Target, an archaeal antibiotic biosynthesis monooxygenase: MINVGLYYRVKKGHEEDFEKAFQGVINFLKTFPGFIDAKLYRRVDDPQEYLIYSEWDSLDAFRRFISSREYKDTTEYGKSILEGMPKHKVLQEINT

Starting design, an 89-residue minibinder: SVEELRERARELLERVVDLAVKANNPAAAFFIPQMMSMAIAGIAQAPISEEEKKRYFRKMLKFLEQMYEFWKKKAEEEAKKEAEEKKNN

This is the structural model for those sequences.
């Protein structure tokens, strides 16, 4: 089991759509092997900042994901569209 | 084929992301492909049969189609808001 945490900054007025997207994706992913769960947190002193803390059942699955073309493409695109650089404290458990 | 379904999922995912950007929600445009790419890669590399891989990819394509329609509506709403704001200025 590994845990992955990422921070996202959501534009004011669009928080509800982001939250709906989170719920839809997580509900779908729970129907697939390898994914366990995720929780959405909103930063108390900066309510535009969200943390997604996810749980996966293997480090190997996570490593294959971050090496995939799909992940690479989305990471490059995400850097170009995010409001400011992500302030992220990525919480990954590499030892499981 | 599994590889054809994998590529169709990637293409539809890219369209969903573009719509989330047009809906002025770049956080969702980053979150969605980040998580869905994990699922795509996980299915493709799982030690399961070709038929099981196809079944998971078909399920994923149906979900991505639903997301496409959701974000299409949100992008249309955003464009309408911008037009109304220009009218009121």
């Amino acid at each position: 089991m590994i845990n992955v945490g990422l921070y996202y900054r959501v534009k004011k007025g669009h928080e509800e759509d982001f939250e709906k997207a989170f719920q839809g994706v997580i509900n779908f992913l729970k129907t697939f092997p390898g994914f366990i769960d995720a929780k959405l947190y909103r930063r108390v002193d900066d309510p535009q900042e969200y943390l997604i803390y996810s749980e996966w059942d293997s480090l190997d699955a996570f490593r294959r994901f971050i090496s995939s073309r799909e992940y690479k493409d989305t990471t490059e695109y995400g850097k170009s569209i995010l409001e400011g650089m992500p302030k992220h404290k990525v919480l990954q458990e590499i030892n499981t | 084929s599994v590889e054809e379904l994998r590529e169709r999922a990637r293409e539809l995912l890219e369209r969903v992301v573009d719509l989330a950007v047009k809906a002025n929600n770049p956080a969702a445009a980053f979150f969605i492909p980040q998580m869905m790419s994990m699922a795509i890669a996980g299915i493709a590399q799982a030690p399961i049969s070709e038929e099981e891989k196809k079944r998971y990819f078909r399920k994923m394509l149906k979900f991505l189609e639903q997301m496409y329609e959701f974000w299409k509506k949100k992008a249309e709403e955003e464009a309408k808001k911008e037009a109304e704001e220009k009218k009121n200025n």

The site is a largely hydrophobic surface that includes target Tyr8, Phe18, Val25, Phe28 and Trp56. Target Lys11, His14 and Asp17 form one polar edge, and Arg69, Glu70, Asp73 and Tyr77 another. The binder's second helix lies across the middle, flanked by its first and third.

All structures and outcomes here are computed, not measured, so real binding may differ. Edits are always to the binder, and each variant is built on and compared with the reference, the best design so far.

What does W71H do, given that binder Trp71, in the third helix, rests against target Asp17?

Result: The variant is less likely to bind, by the model. It cannot be placed on the target with confidence, so there are no new contacts to explain the loss.

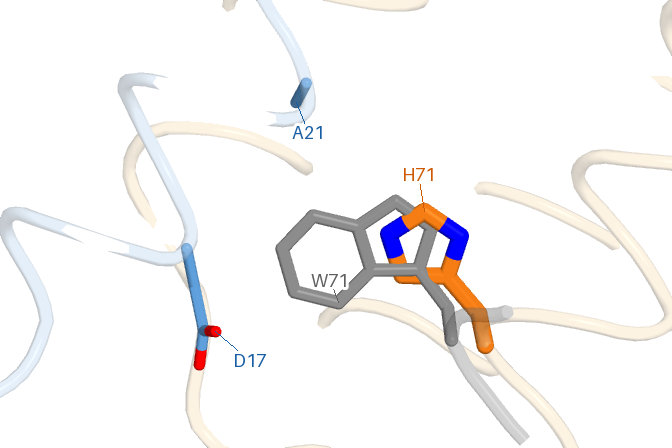
W71H by target Asp17 and Ala21, with the old side chain gray, the new one orange and target residues blue. Only one of the repeated predictions is pictured each time, with dashes for its possible hydrogen bonds; the discussion ignores those that don't recur across predictions.

How does M36L fare, where binder Met36 in the second helix touches target Phe28?

Result: By the model, binding is more likely, and M36L joins the reference. Leu36 keeps target Phe28 and adds Leu29, suggesting that a branched, less flexible side chain fits this hydrophobic patch better.

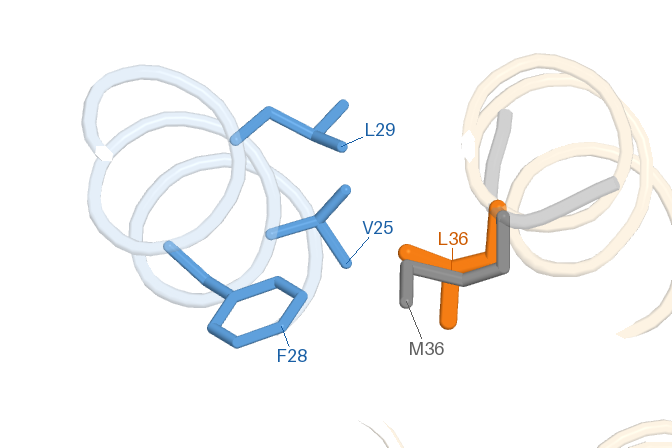
M36L with target Val25, Phe28 and Leu29.

Binder Asn24, in a loop, hydrogen-bonds to target Lys11 and His14, while binder Phe30 lies against target Tyr8, Gly78, Leu82 and Pro86. What follows from N24G+F30S?

Result: The predicted chance of binding hardly moves, and the reference stays. Gly24 only grazes its old partners, and Ser30 keeps just target Tyr8. The contacts do not explain why these losses are tolerated.

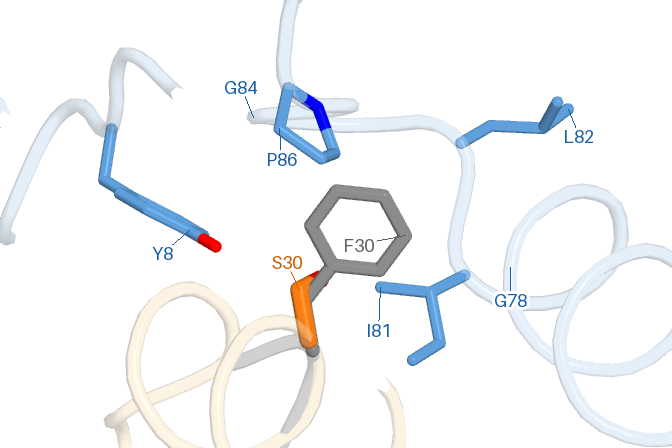
F30S with target Tyr8, Gly78, Leu82 and Pro86.

What about P33H, where binder Pro33 in the second helix touches target Tyr77 and makes a backbone hydrogen bond with Thr74?

Result: The variant is about as likely to bind, by the model, and is set aside. His33 lies against both target residues, so there seems to be room for a larger ring.

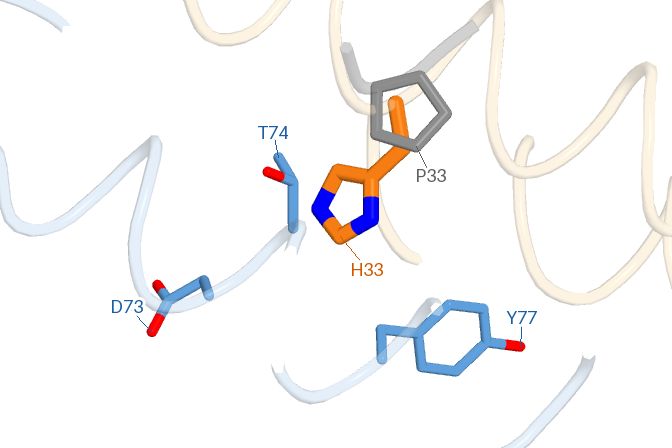
P33H beside target Asp73, Thr74 and Tyr77.

P33Y+M35F replaces the same proline along with binder Met35, which contacts target Leu29, Phe35 and Trp56. What do two aromatic rings change?

Result: The model finds binding about equally likely, so neither edit is kept. Tyr33 meets target Asp73, Thr74 and Tyr77, and the binder's new Phe35 reaches target Leu6, Ile26, Leu29, Ser54 and Trp56. Wider contact need not improve a design.

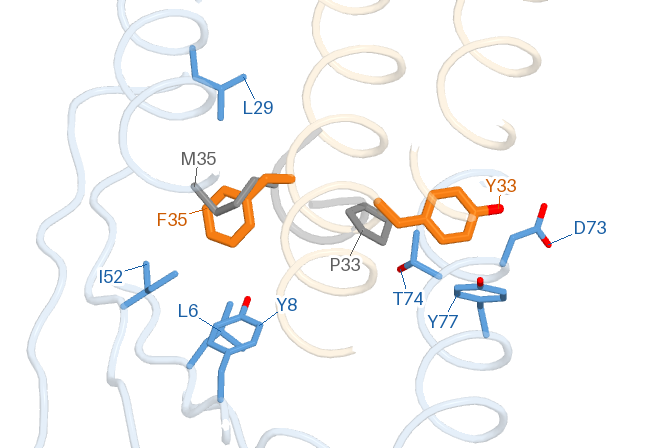
P33Y+M35F with target Leu6, Leu29, Thr74 and Tyr77.

Binder Ile40 touches target Glu70, and binder Phe63, in the third helix, covers target Gly24, Val25 and Phe28. How does I40V+F63L compare?

Result: Binding becomes less likely, by the model. Val40 still meets target Glu70, but Leu63 holds only Phe28. Losing the broad ring may be the cost, though the two edits are not separated.

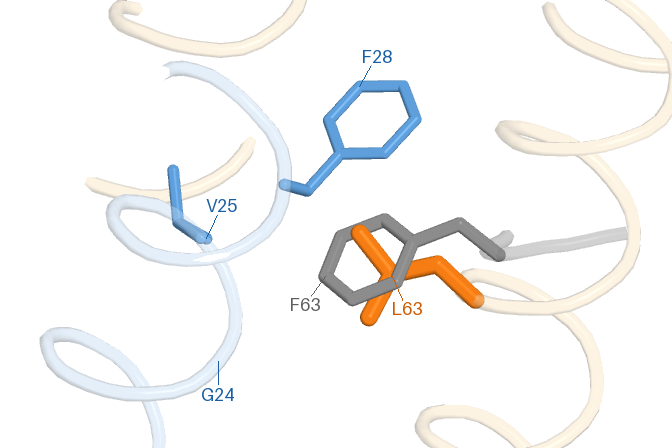
F63L against target Gly24, Val25 and Phe28.

What happens with N25L, when the binder's loop residue Asn25 hydrogen-bonds to the backbone of target His14?

Result: The model rates this variant far less likely to bind and finds no reliable placement for it. Leucine's side chain cannot make that hydrogen bond, which probably anchors the loop.

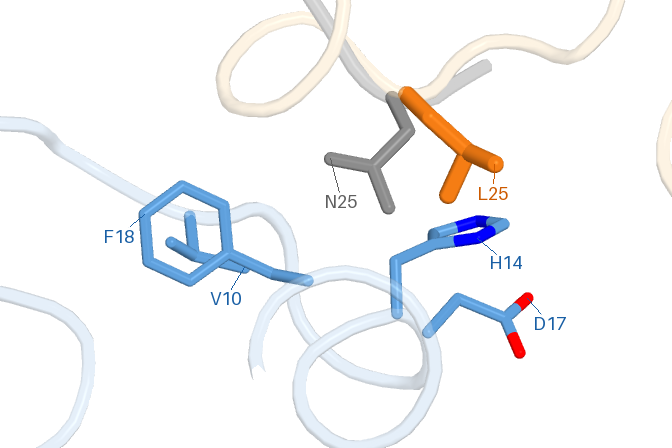
N25L laid onto the earlier design's pose, near target Val10, His14, Asp17 and Phe18.

Where does F63L+W71F lead, shrinking both binder Phe63, over target Gly24, Val25 and Phe28, and binder Trp71, on target Asp17?

Result: This pair is predicted to make binding less likely. Leu63 loses target Val25, and Phe71 touches Ala21 in place of Asp17. The third helix may need large rings to reach the target, though either edit could be responsible.

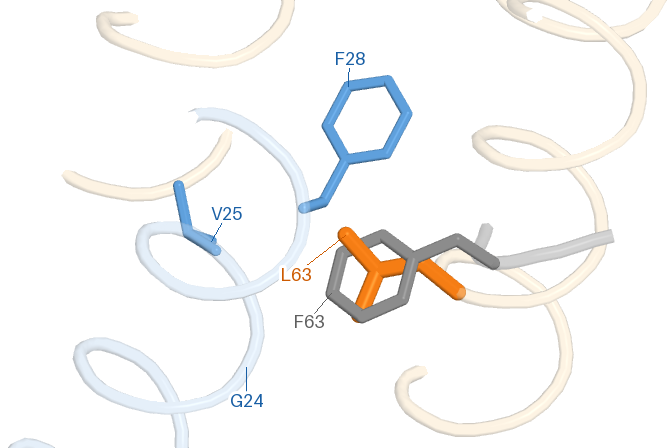
F63L beside target Gly24, Val25 and Phe28.

Binder Val17, in the first helix, and binder Pro33 both touch target Tyr77. What comes of V17A+P33H?

Result: The variant is far more likely to bind, by the model, and becomes the reference. His33 hydrogen-bonds to target Thr74, while Ala17, through the backbone, and binder Asp18 gain hydrogen bonds to target Tyr77. Since P33H alone changed little, V17A matters, by itself or together with the histidine. The smaller alanine may let the tyrosine settle closer.

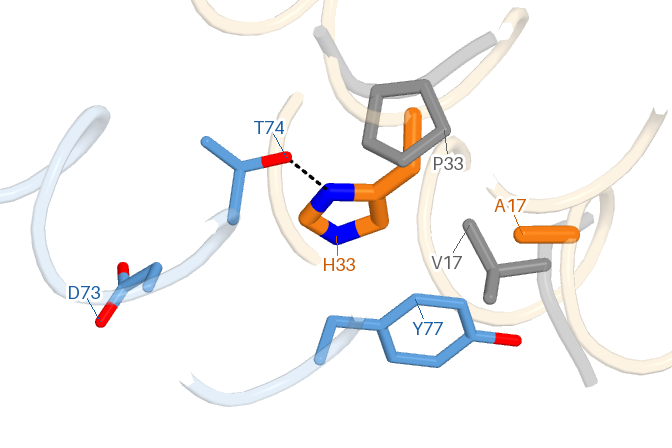
V17A+P33H around target Asp73, Thr74 and Tyr77.

In the second helix, binder Phe30 now spans target Tyr8, Gly78, Leu82, Met85 and Pro86, and binder Phe31 meets target Tyr8, Ala21, Phe22, Val25 and Ile52. What does F30L+F31Y do?

Result: It leaves the design less likely to bind, by the model. Leu30 retains only target Tyr8 and Leu82, and Tyr31 brings a hydroxyl into mostly nonpolar surroundings. Either change could account for the decline.

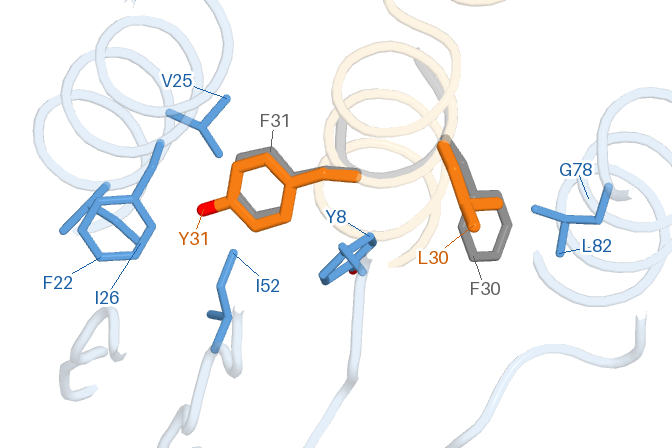
F30L+F31Y among target Tyr8, Phe22, Val25, Ile52 and Leu82.

How does the loop take N24Y, which replaces the asparagine bonded to target Lys11 and His14?

Result: Binding is predicted to be less likely. Tyr24 leans on target His14 but makes neither hydrogen bond. Glycine also lost them and was tolerated alongside F30S, so bulk or loop shape may matter more than the bonds.

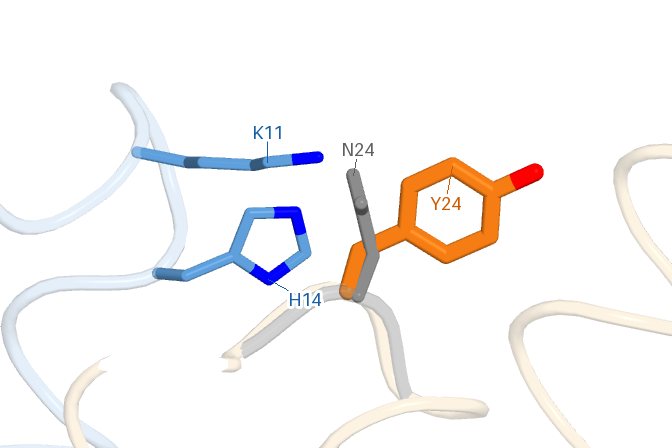
N24Y next to target Lys11 and His14.

What is the effect of R10H, where binder Arg10 in the first helix only brushes target Asp73 in the reference?

Result: The model sees no real difference in the likelihood of binding, and arginine stays. His10 rests on target Asp73 with nothing else shifting, which suggests that this position contributes little.

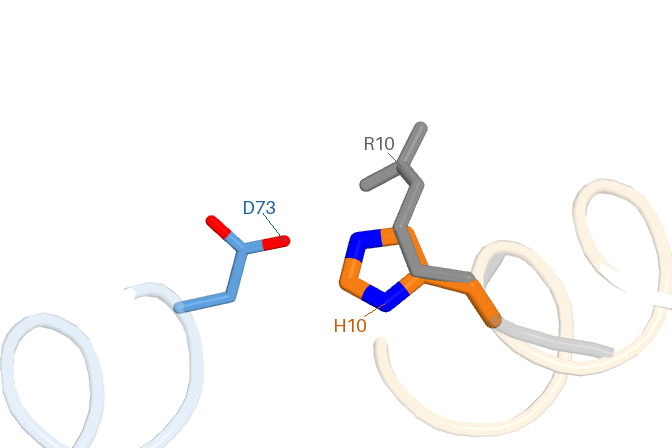
R10H beside target Asp73.

And N24L, with leucine in place of the binder asparagine that bonds to target Lys11 and His14?

Result: By the model, this variant is far less likely to bind. Leu24 has a backbone hydrogen bond with target His14 and touches Asp17, while binder Pro26 and Ala27 lose target Lys11 and Phe18, respectively. The loop appears displaced, perhaps because it needs a turn that asparagine and glycine adopt more easily.

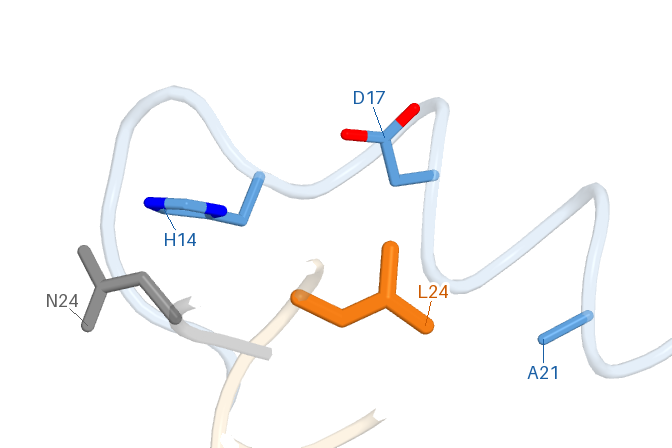
N24L with the old binder laid onto the new pose, near target His14, Asp17 and Ala21.

Binder Lys74 forms a salt bridge with target Asp17, and binder Phe63 covers target Gly24, Val25 and Phe28. How does F63T+K74H turn out?

Result: The modelled likelihood of binding falls. Thr63 reaches only target Phe28, and His74 gives up the salt bridge. Reduced packing and lost charge pairing may both contribute.

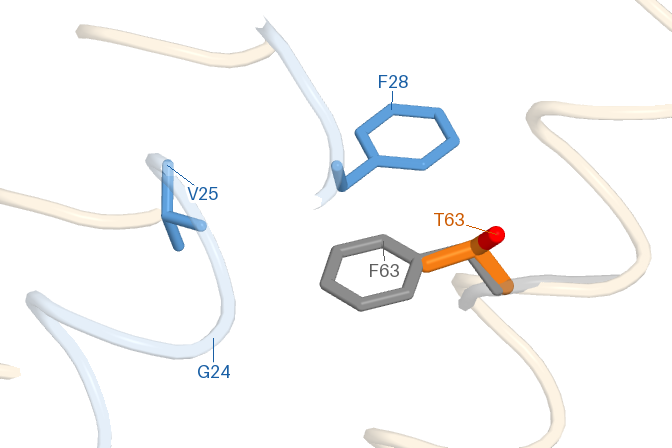
F63T facing target Gly24, Val25 and Phe28.

What does F30T do on its own, replacing the binder ring that lies between target Tyr8 and Leu82?

Result: The design is less likely to bind, by the model. Thr30 touches only target Ile81 and Pro86. Serine was tolerated alongside N24G, so size is not the whole explanation. Threonine may suffer from losing target Tyr8, or from branching close to the helix backbone.

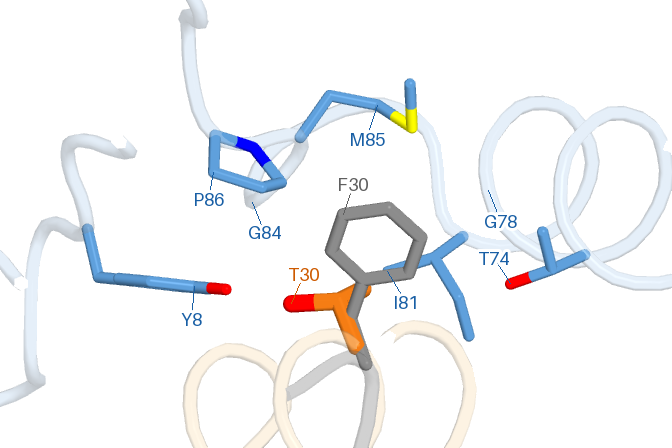
F30T with target Tyr8, Gly78, Ile81 and Pro86.

What if W71N puts a small amide where the binder's tryptophan meets target Asp17?

Result: The model judges binding less likely. Asn71 makes no consistent contact with the target. As histidine also fared worse, as did phenylalanine with F63L, the reach of tryptophan's double ring probably matters.

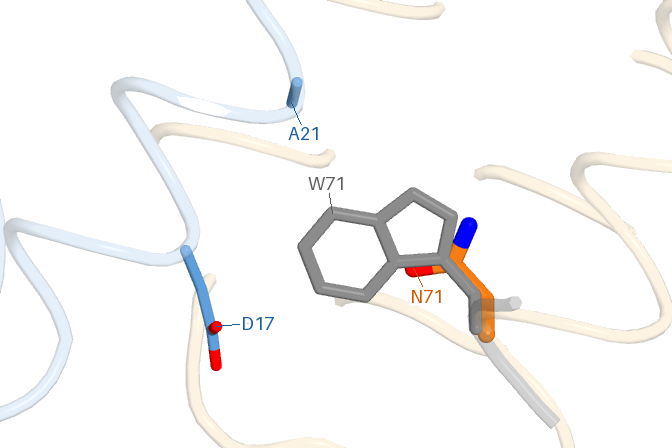
W71N near target Asp17 and Ala21.

Binder Asp18 hydrogen-bonds to target Tyr77. How does D18E, with the same charge on a longer side chain, compare?

Result: Glutamate makes binding less likely, by the model. Glu18 loses the hydrogen bonds and scarcely meets the tyrosine, so the interaction seems to depend on length as well as chemistry.

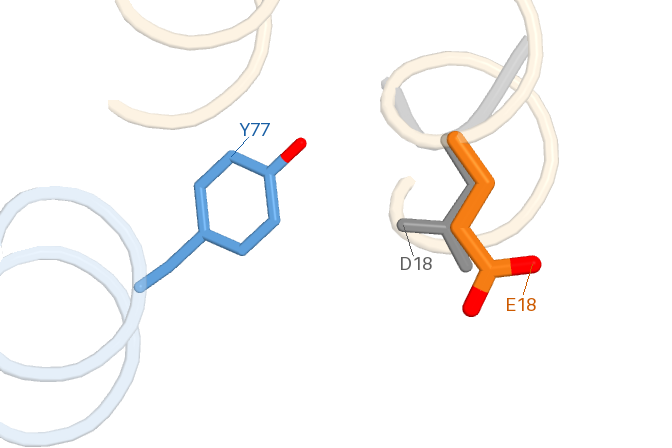
D18E beside target Tyr77.

What happens with A28D, where binder Ala28, early in the second helix, sits against target Phe18?

Result: Binding is far less likely in the prediction. Asp28 still touches target Phe18, but binder Asn25 loses its hydrogen bond to target His14. Burying a charge against a nonpolar ring, near the target's acidic Asp17, is probably costly.

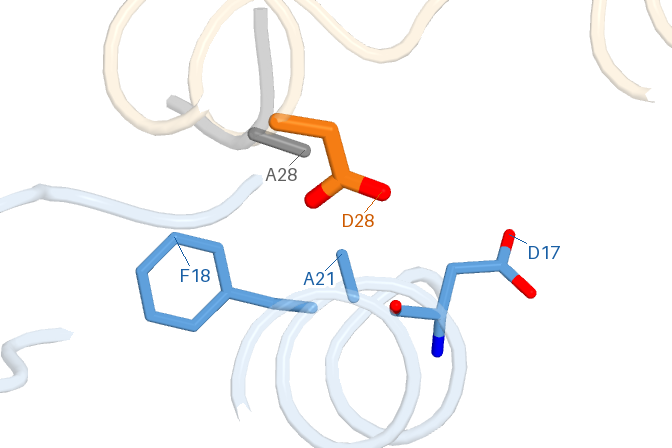
A28D with target Asp17, Phe18 and Ala21.

Binder Arg6, in the first helix, makes a salt bridge with target Glu70 and lies close to target Arg69. What does R6Y bring?

Result: The variant is more likely to bind, by the model, and takes over as the reference. Tyr6 lies against target Glu70 and hydrogen-bonds to it. It plausibly keeps a polar link while removing the repulsion between the two arginines.

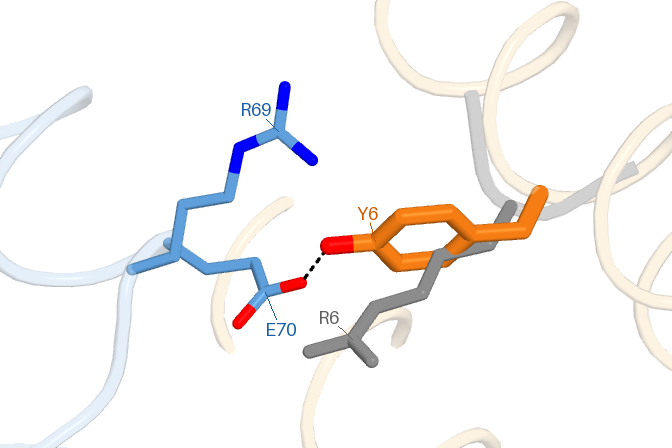
R6Y beside target Arg69 and Glu70.

The best design overall carries R6Y+V17A+P33H+M36L. It has a confidently predicted interface and is far more likely to bind than the start, by the model.

Final design: SVEELYERARELLERVADLAVKANNPAAAFFIHQMLSMAIAGIAQAPISEEEKKRYFRKMLKFLEQMYEFWKKKAEEEAKKEAEEKKNN

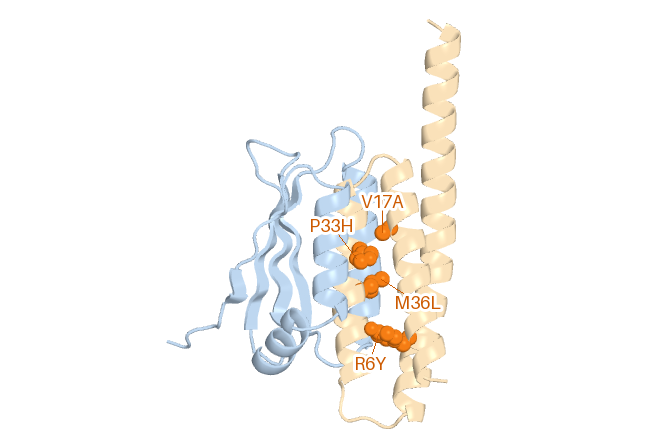
The whole final complex, with the target pale blue, the binder pale orange and side chains that differ from the start as orange spheres.

Against this target, the predictions favor a hydrophobic central helix. Binder Phe30 and Phe31 meet target Tyr8, binder Met35 and Met38 lie on target Trp56, and binder Leu36 fits against target Phe28 and Leu29. A small, uncharged residue at binder position 28 suits target Phe18. The third helix does best with large aromatics, Phe63 over target Val25 and Phe28, and Trp71 on target Asp17.

At the edges, the predictions favor closely fitted polar groups. Binder Asn24 and Asn25 hold the loop against target Lys11 and His14. A small Ala17, together with Asp18 and His33 of the binder, accommodates target Tyr77 and Thr74, and neutral binder Tyr6 pairs with target Glu70 without repelling Arg69.

They disfavor bulky hydrophobic residues at binder positions 24 and 25, a negative charge at 28, threonine at 30, a longer acid at 18 and a smaller side chain at 71. Shrinking position 63 also looks unfavorable, though it was only tried alongside other edits.